Side-chain replacements in a nanobody against a Micrococcales decarboxylase

The target is 2-oxo-4-hydroxy-4-carboxy-5-ureidoimidazoline decarboxylase from Micrococcales.

Target sequence: MDLIEFDRLPAGEARDVVRPCLDVDRWIDTVVAGRPFESVAAAAEFARTAASPLQPQEIDAALAHHPRIGEKAEGDSAEAAHSSREQAGLGALETDVEERLRAGNAAYEERFDRVFLIRAAGRTPAEILSELDRRMANSDDEEIAEVGAQLIEIAVIRLEGILS

Starting nanobody, numbered sequentially along the chain: QVQLQESGGGLVQAGGSLRLSCAASGITISSYLLAWYRQTPGKQRERIAIILTDGTPFYVDSVKGRFTISRDDAKNTMYLQMNSLIPEDTAVYYCNLPRLRDGELEDFWGRGTQVTVSS

Predicted complex (target, then binder):
């Protein structure tokens, strides 16, 4: 969908278009209310700050749409399609990398009681494993802020993809 | 009943400054983004600045570096500081609050305030 078409949608339809980017009503409503945008880049810049920082309950609700890194989202939803495209850049994983990601996901979930969320688009498997190790050292407060930042990065990339 | 009221417009010489205010009543602005628009005769209204709930501003290129949007949520008021004014800034200036309600966008507008920049 091009930007001009998006800018002219009725608000309800515009909300439906952007919800797969980030299912947080405050973010959705701010992005829709911020129309029209001068460019896709302007829309992305606006969307990056639209609800930053996310509140903890917003983060928890948004995480329900994200599979573990290295796993497929189930179903045919727009969220599942976005997730599959985002992980396609990882390529076929070697068996030892797959095992390290699975073990890292399990350790992270045991420590923080949530799935490990990271913007996979534009990162190598080695970079993802490095970030997992770094974030394991975060305090609870540091880590929830990091999760919120990753959700926003993912949302902006998804929005750019929708509007291009 | 939501009302937005602009003030602070007037006549100013090129290079001068003005500060516009937009006072809101019937709504608490803290949960909403706010915008300034302007309109010259025979042209469509142009959005020139937005301010998000956290105070983050966005500007069109023609005013960037010269205009500053701000908000004081405790006073339920938005501001536009306009510096280094040029004759091309002559317009009616409107404040805007877009509200999403039941999936529908409601735009609230002020009545506008005239800014005239003489050469």
């Amino acid at each position: 969908m091009d930007l001009i078409e998006f800018d002219r949608l009725p608000a309800g339809e515009a909300r439906d278009v952007v919800r797969p980017c980030l299912d947080v009503d405050r973010w959705i409503d701010t992005v829709v209310a911020g129309r029209p945008f001068e460019s896709v880049a302007a829309a992305a810049e606006f969307a990056r700050t639209a609800a930053s920082p996310l509140q903890p309950q917003e983060i928890d609700a948004a995480l329900a749409h994200h599979p573990r890194i290295g796993e497929k989202a189930e179903g045919d939803s727009a969220e599942a399609a976005h997730s599959s495209r985002e992980q396609a850049g990882l390529g076929a994983l070697e068996t030892d990398v797959e095992e390290r990601l699975r073990a890292g996901n399990a350790a992270y979930e045991e420590r923080f009681d949530r799935v490990f969320l990271i913007r996979a688009a534009g990162r190598t498997p080695a970079e993802i494993l490095s970030e997992l190790d770094r974030r394991m050292a975060n305090s609870d407060d540091e880590e929830i802020a990091e999760v919120g930042a990753q959700l926003i990065e993912i949302a902006v990339i998804r929005l750019e993809g929708i509007l291009s | 009943q939501v009302q937005l009221q602009e003030s602070g417009g007037g006549l100013v010489q090129a290079g001068g400054s003005l500060r516009l205010s937009c006072a809101a009543s019937g709504i608490t602005i803290s949960s909403y983004l706010l915008a300034w628009y302007r309109q010259t005769p025979g042209k469509q209204r142009e959005r020139i600045a937005i301010i998000l709930t956290d105070g983050t501003p966005f500007y069109v290129d023609s005013v960037k570096g010269r205009f500053t949007i701000s908000r004081d949520d405790a006073k339920n008021t938005m501001y536009l500081q306009m510096n280094s004014l040029i004759p091309e800034d002559t317009a009616v200036y409107y404040c805007n609050l877009p509200r999403l309600r039941d999936g529908e966008l409601e735009d609230f507008w002020g009545r506008g305030t005239q800014v005239t920049v003489s050469s």

All structures and effects on binding come from comparing computed models, and none is measured.

Introduced into the starting binder, Leu33→Asp/Thr56→Ser is a predicted setback for binding. Beforehand, Leu33 in CDR1 packs against target Ala33, and Thr56 in CDR2 against target Thr49. The variant cannot be placed on the target with confidence. A carboxylate probably suits the alanine's methyl group poorly, and serine offers less packing surface than threonine, but the two effects are not separated. The starting design remains the incumbent, the best so far and the basis for the next variant.

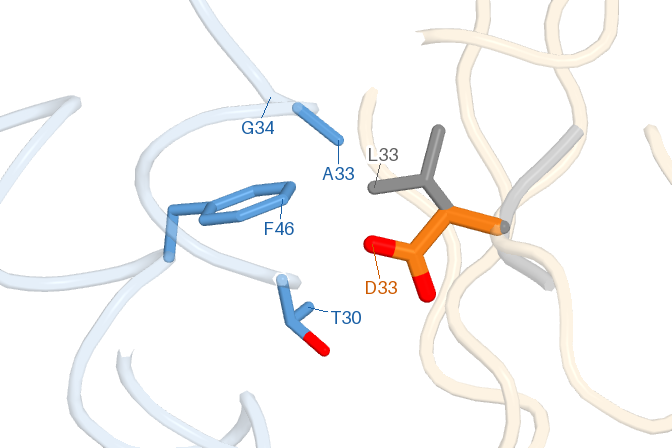
Leu33→Asp is laid onto the starting pose near target Ala33 and Phe46, with the old side chain gray, the new one orange and target residues blue. Here and below, any dashes link polar atoms that lie close in one sampled model; only those that persist from model to model count as bonds in the text.

The predicted outcome of Leu100→Ile/Gly103→Asp is a large gain in binding. In CDR3, Leu100 lies against target Arg15, Asp29 and Val32, whereas Ile100 keeps the last two and exchanges Arg15 for Ala33. Asp103 preserves the backbone hydrogen bond that glycine makes to target Gly12, packs against that residue and adds a salt bridge to Arg15. Charge pairing and a better nonpolar fit may both contribute. This variant becomes the incumbent.

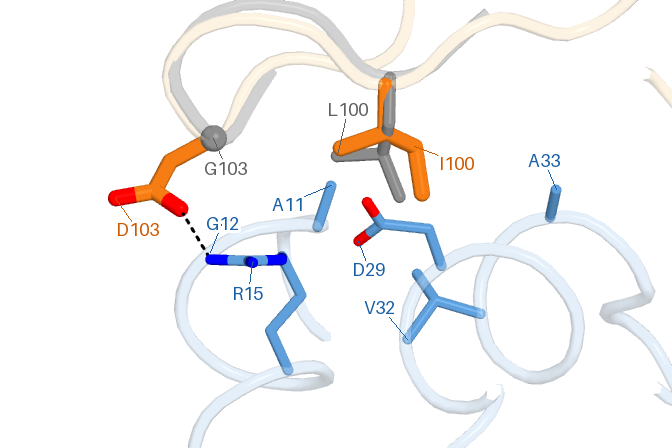
Leu100→Ile/Gly103→Asp is shown with target Gly12, Arg15, Asp29, Val32 and Ala33.

Upon Asp103→Ser/Leu105→Glu, the complex is predicted to form far less readily, and no reliable pose emerges. Serine cannot reproduce the salt bridge to target Arg15, while glutamate puts a charge where CDR3 residue Leu105 only grazes target Ala11. Either could be responsible, and neither is kept.

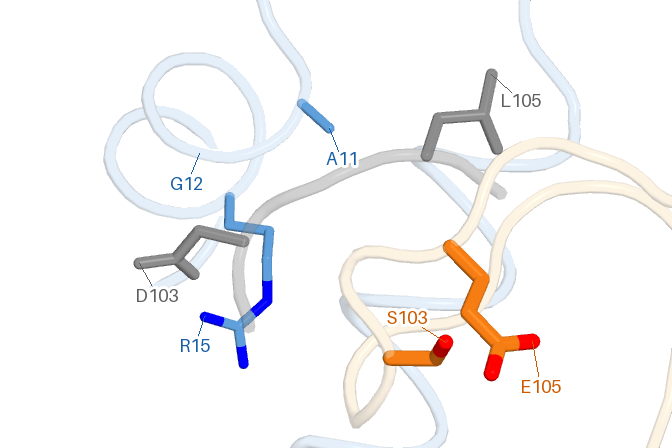
Asp103→Ser/Leu105→Glu is laid onto the incumbent's pose beside target Ala11, Gly12 and Arg15.

For the Phe58→Tyr variant, the predicted strength of binding shrinks sharply. Phe58 in CDR2 rests on target Glu45 and Phe46, but with tyrosine the binder has no dependable placement. The only difference is a hydroxyl group, which suggests that this site lacks either room or a hydrogen-bond partner for it. Phe58 stays.

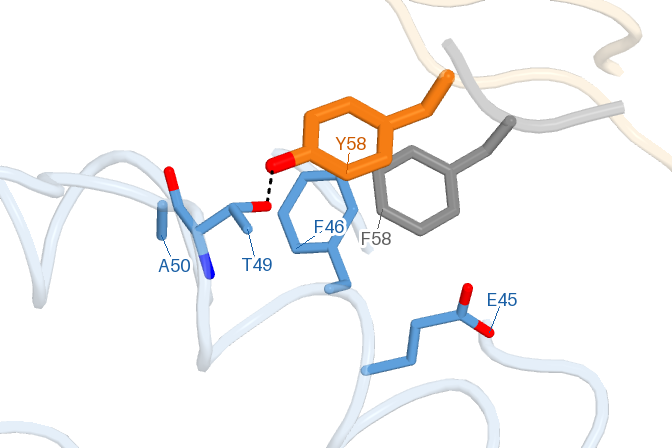
Phe58→Tyr is shown with target Glu45, Phe46, Thr49 and Ala50.

With Ile50→Gly/Glu104→His, the binder's modelled hold on the target is much looser, and its position becomes uncertain. Ile50 in CDR2 packs against target Phe46, while Glu104 in CDR3 only brushes target Ala11. Glycine removes that packing and may destabilize the binder's own strand, although an effect of histidine cannot be excluded. The incumbent is unchanged.

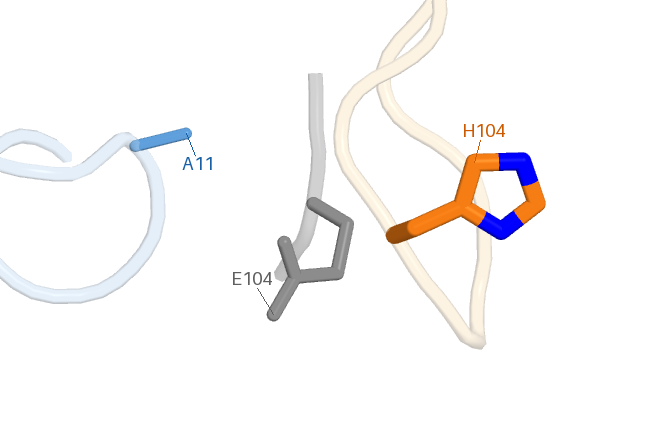
Glu104→His is laid onto the incumbent's pose next to target Ala11.

After Asp54→Asn, the binder is predicted to bind more tightly. Asp54 in CDR2 hardly reaches target Thr49 and Ser52, whereas Asn54 hydrogen-bonds to the backbone of both, where a target helix gives way to a loop. An amide can donate hydrogen bonds to backbone carbonyls and a carboxylate cannot, which plausibly explains the gain. Asn54 is carried forward.

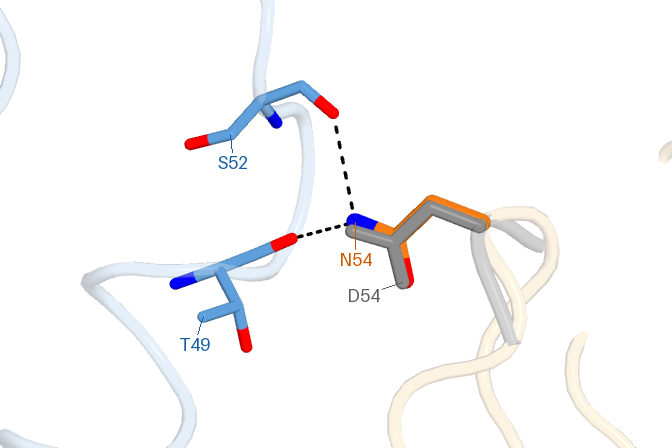
Asp54→Asn is shown with target Thr49 and Ser52.

Introduced into the incumbent, Leu33→Met/Leu105→Met is predicted to be neutral for binding. Met33 extends the leucine's contact with target Ala33 to Gly34 and Phe46. Met105, replacing a residue at the edge of target Ala11, also reaches target Ala33, but binder Ile100 loses its contact there. The packing appears to be redistributed without net benefit, and both leucines stay.

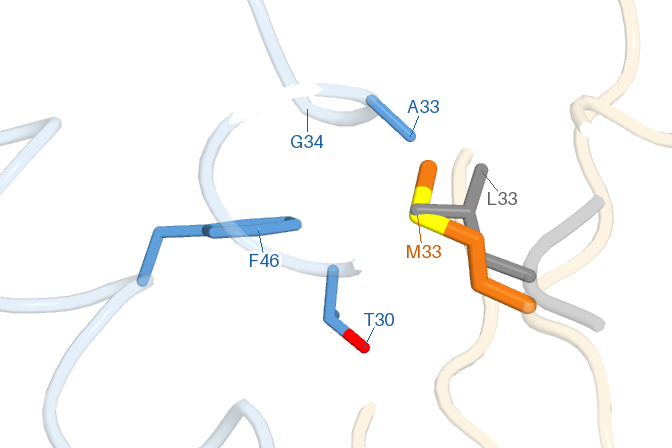
Leu33→Met is shown with target Thr30, Ala33, Gly34 and Phe46.

The computed outcome of Ile100→Lys/Leu105→Phe is a large loss of binding. Ile100 fits against target Asp29, Val32 and Ala33, but lysine only skims Asp29 despite their opposite charges. Phe105 finds no consistent contact. Although binder Leu33 picks up target Thr30, the Asp103–Gly12 and Asn54–Ser52 hydrogen bonds from binder to target disappear, as does Thr56 packing on target Thr49. Lost nonpolar fit at position 100 is a plausible cause, though it is not isolated. The variant is dropped.

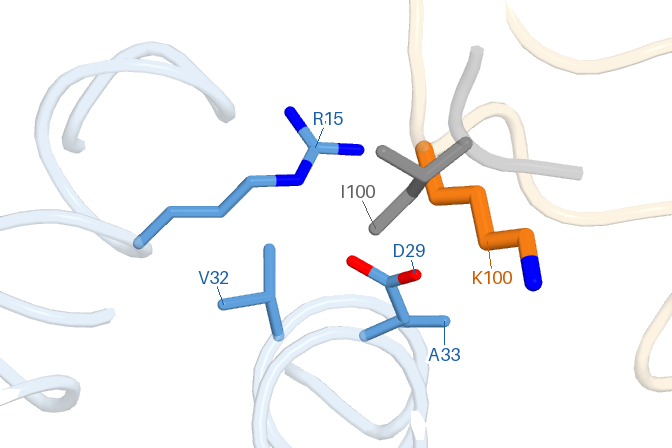
Ile100→Lys is shown with target Arg15, Asp29, Val32 and Ala33.

Upon Ile50→Phe/Asp103→Tyr, the modelled complex forms much less readily. Phe50 packs on target Phe46 as isoleucine does. Tyr103 still touches target Gly12 but gives up the backbone hydrogen bond and the salt bridge to Arg15, and binder Thr56 leaves target Thr49. The contacts point mainly to position 103, without clearing the bulkier Phe50. Neither replacement is retained.

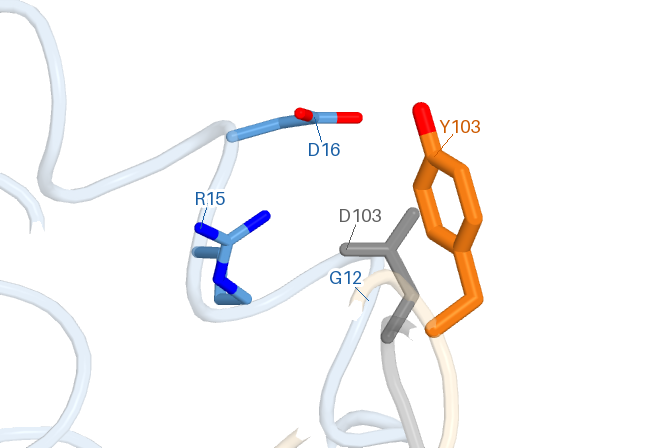
Asp103→Tyr is shown with target Gly12, Arg15 and Asp16.

For the Leu52→Pro variant, the predicted strength of binding persists. This CDR2 position keeps its contact with target Phe46 and trades Thr49 for Ala50. Binder Asn54 and Phe58 also come to rest on Ala50, and Asn54 hydrogen-bonds to its backbone. In return, binder Thr56 loses target Thr49 and Phe58 loses target Glu45. The gains and losses seem to cancel, and the incumbent keeps Leu52.

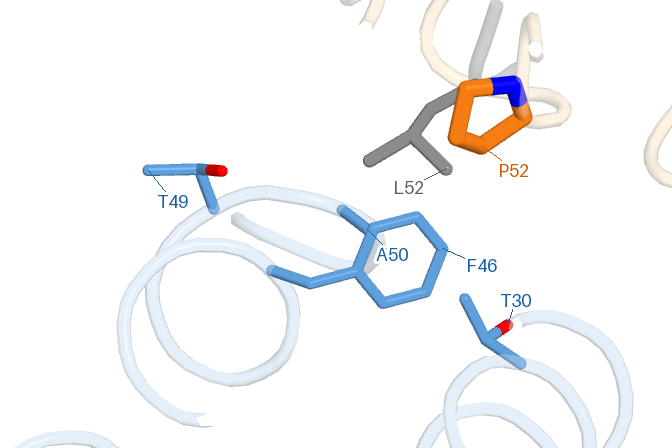
Leu52→Pro is shown with target Thr30, Phe46, Thr49 and Ala50.

With Leu52→Pro/Pro98→Gly, the predicted hold on the target is tighter. Pro52, Asn54 and Phe58 again gather around target Ala50, and this time Phe58 keeps target Glu45. Binder Ile50 and Thr56 lose their packing on target Phe46 and Thr49, respectively. In CDR3, Pro98 touches target Ala33, whereas Gly98 makes no lasting contact. Because Pro52 alone is modelled as neutral, the gain appears to require Gly98, at least in this pairing. Its contacts do not explain why, though a more flexible CDR3 might let the binder settle better. Both replacements enter the incumbent.

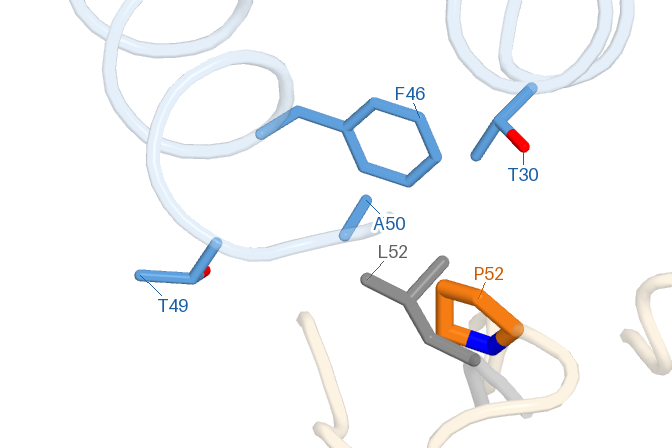
Leu52→Pro, from the paired variant, is shown with target Thr30, Phe46, Thr49 and Ala50.

After Pro52→Trp, the binder is expected to bind far more loosely. The small proline ring sits against target Phe46 and Ala50, while tryptophan yields no credible pose. Since leucine and proline are both accommodated, the indole is probably too large for the space. Pro52 stays.

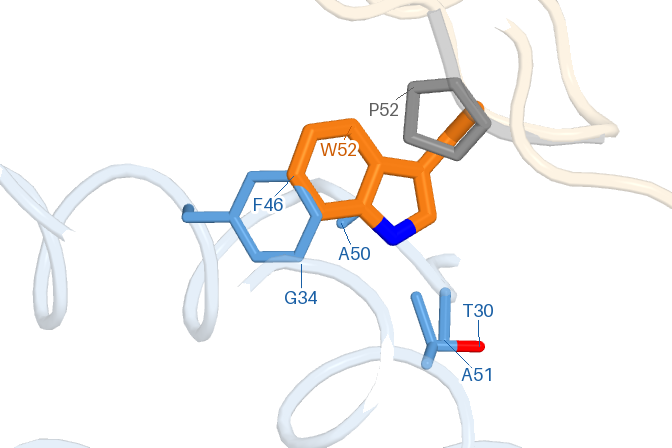
Pro52→Trp is laid onto the incumbent's pose near target Thr30, Phe46 and Ala50.

Introduced together, Asn54→Asp/Ile100→Leu is a major predicted setback for binding. Asp54 forms a salt bridge to target Arg26 but abandons the hydrogen bonds to the backbone of Thr49, Ala50 and Ser52. Leu100 keeps target Asp29 and Val32 while shifting from Ala33 toward Ala11 and Arg15, and binder Asp103 loses its hydrogen bond to target Gly12. Binder Pro52 and Phe58 leave target Ala50. New packing by Ile50, Thr56 and Phe58, on target Phe46, Thr49 and Ala42 respectively, evidently does not compensate. The incumbent stands.

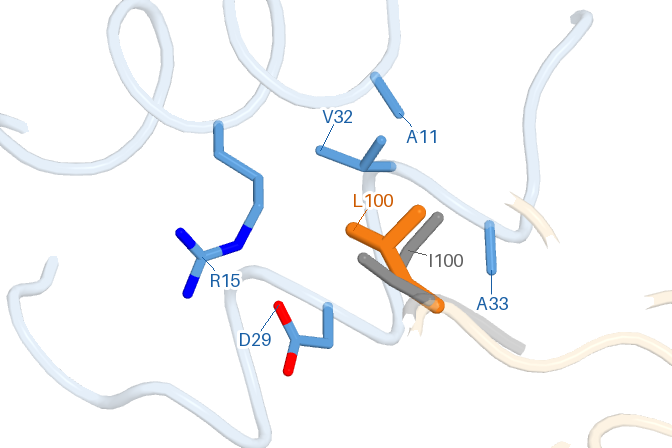
Ile100→Leu is shown with target Ala11, Arg15, Asp29, Val32 and Ala33.

The predicted outcome of Asn54→Asp alone is a loss of binding, so asparagine stays. The backbone hydrogen bonds give way to marginal contact with target Thr49 and Ser52. Binder Pro52 and Phe58 again lose target Ala50, although Thr56 regains target Thr49. This supports the need for a donor at position 54. The loss is smaller than in the preceding variant, implying that Leu100 adds a penalty there and that isoleucine is the better fit.

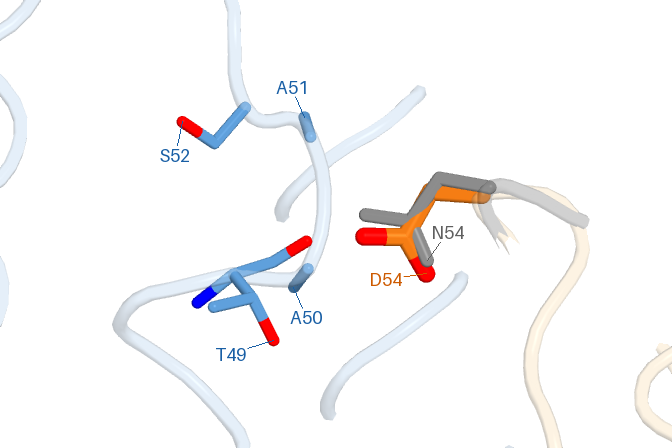
Asn54→Asp is shown with target Thr49, Ala50, Ala51 and Ser52.

Upon Asn54→Gln/Glu104→Gly, the complex is expected to form far less readily, with no trustworthy pose. Glutamine retains the amide, but its extra methylene may carry it past the target backbone at Thr49, Ala50 and Ser52. Glu104 has little contact to lose at target Ala11, yet glycine could alter the shape of CDR3. The cause is unresolved, and the variant is set aside.

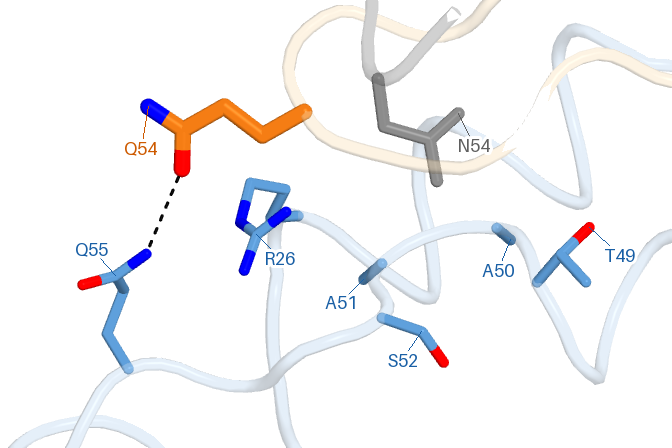
Asn54→Gln is shown with target Arg26, Thr49, Ala50 and Ser52.

For the Ile100→His/Asp103→Met variant, the computed strength of binding falls steeply, and the binder has no well-defined position. Histidine brings a polar ring to the site where isoleucine meets target Val32 and Ala33, and methionine cannot pair with the charge of target Arg15. Both of these CDR3 contacts are probably compromised. The incumbent is retained.

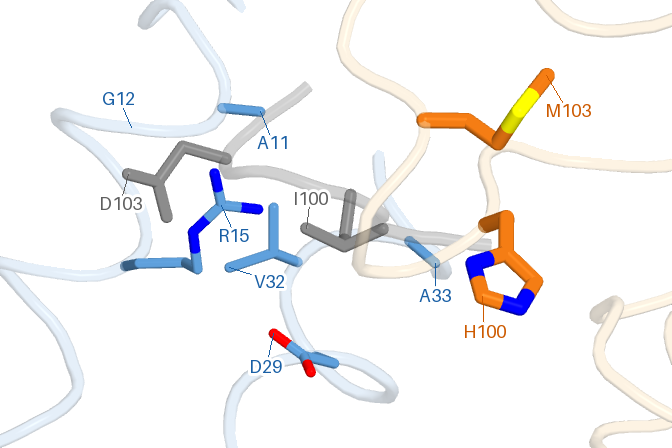
Ile100→His/Asp103→Met is laid onto the incumbent's pose near target Gly12, Arg15, Val32 and Ala33.

With Asp103→Glu, the predicted hold on the target is neither tighter nor looser. Glutamate maintains the backbone hydrogen bond to target Gly12 and the salt bridge to Arg15, and also packs along the arginine. Binder Ile50 regains target Phe46. Negative charge thus seems to matter more here than exact side-chain length. Asp103 remains in the incumbent.

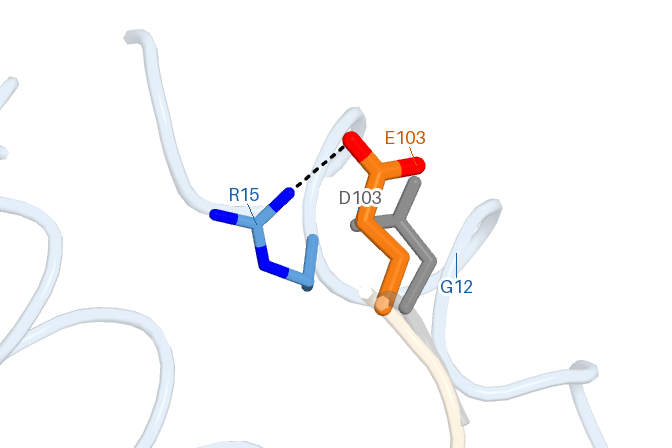
Asp103→Glu is shown with target Gly12 and Arg15.

After Thr56→Asp/Tyr59→Phe, the binder is predicted to bind much more loosely. Like threonine, Asp56 only grazes target Thr49, and Phe59 loses the tyrosine's faint contact with target Glu38. The larger changes are nearby: binder Asn54 loses its hydrogen bonds to target Thr49 and Ala50, and Pro52 leaves Ala50, although Ile50 returns to target Phe46. The replacements may therefore act indirectly, by shifting CDR2. Neither is adopted.

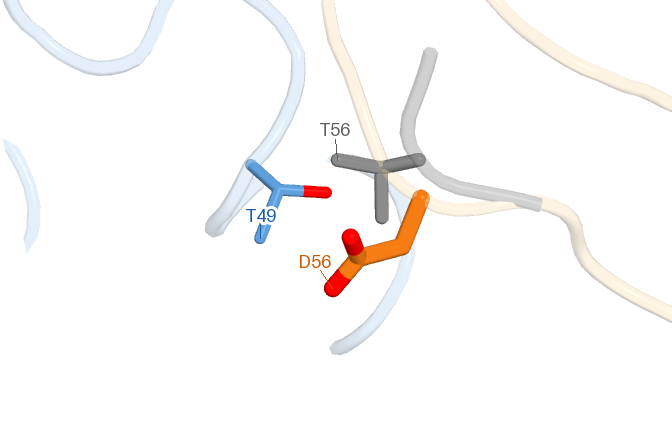
Thr56→Asp is shown with target Thr49.

The best design overall carries Leu52→Pro/Asp54→Asn/Pro98→Gly/Leu100→Ile/Gly103→Asp. It is predicted to bind far better than the starting nanobody, and its interface is modelled with confidence.

Final sequence: QVQLQESGGGLVQAGGSLRLSCAASGITISSYLLAWYRQTPGKQRERIAIIPTNGTPFYVDSVKGRFTISRDDAKNTMYLQMNSLIPEDTAVYYCNLGRIRDDELEDFWGRGTQVTVSS

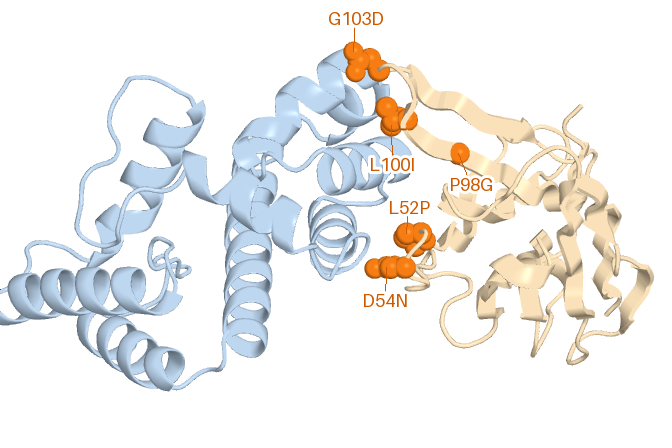
The final complex is shown with the target pale blue, the binder pale orange and the side chains that differ from the start as orange spheres.

The predictions favor a binder that engages the target through both CDR3 and CDR2. In CDR3, position 103 is best served by aspartate or glutamate, which pairs with target Arg15 while its backbone bonds to Gly12. Position 100 favors isoleucine against target Asp29, Val32 and Ala33, and glycine at 98 helps when accompanied by Pro52. In CDR2, the favored residues are asparagine at 54 for the target backbone at Thr49, Ala50 and Ser52, a compact nonpolar residue at 52, and phenylalanine at 58 against target Glu45, Phe46 and Ala50.

Between these regions, binder Leu33 covers target Ala33, and framework Arg47 hydrogen-bonds to the target backbone from Gly34 to Pro36. Framework Val60 packs on target Glu38, whose charge lies close to the like charge of binder Asp61. None of these framework positions is tested by replacement.

The clearest choices to avoid in the binder are tryptophan at 52, aspartate at 54 and tyrosine at 58. On the less direct evidence of paired replacements, the predictions also disfavor aspartate at 33 or 56, glycine at 50, leucine, lysine or histidine at 100, and uncharged residues at 103. Additional packing does not necessarily help, and the modelled gains coincide mainly with matched charge, well-placed hydrogen-bond donors and side chains sized to the surface.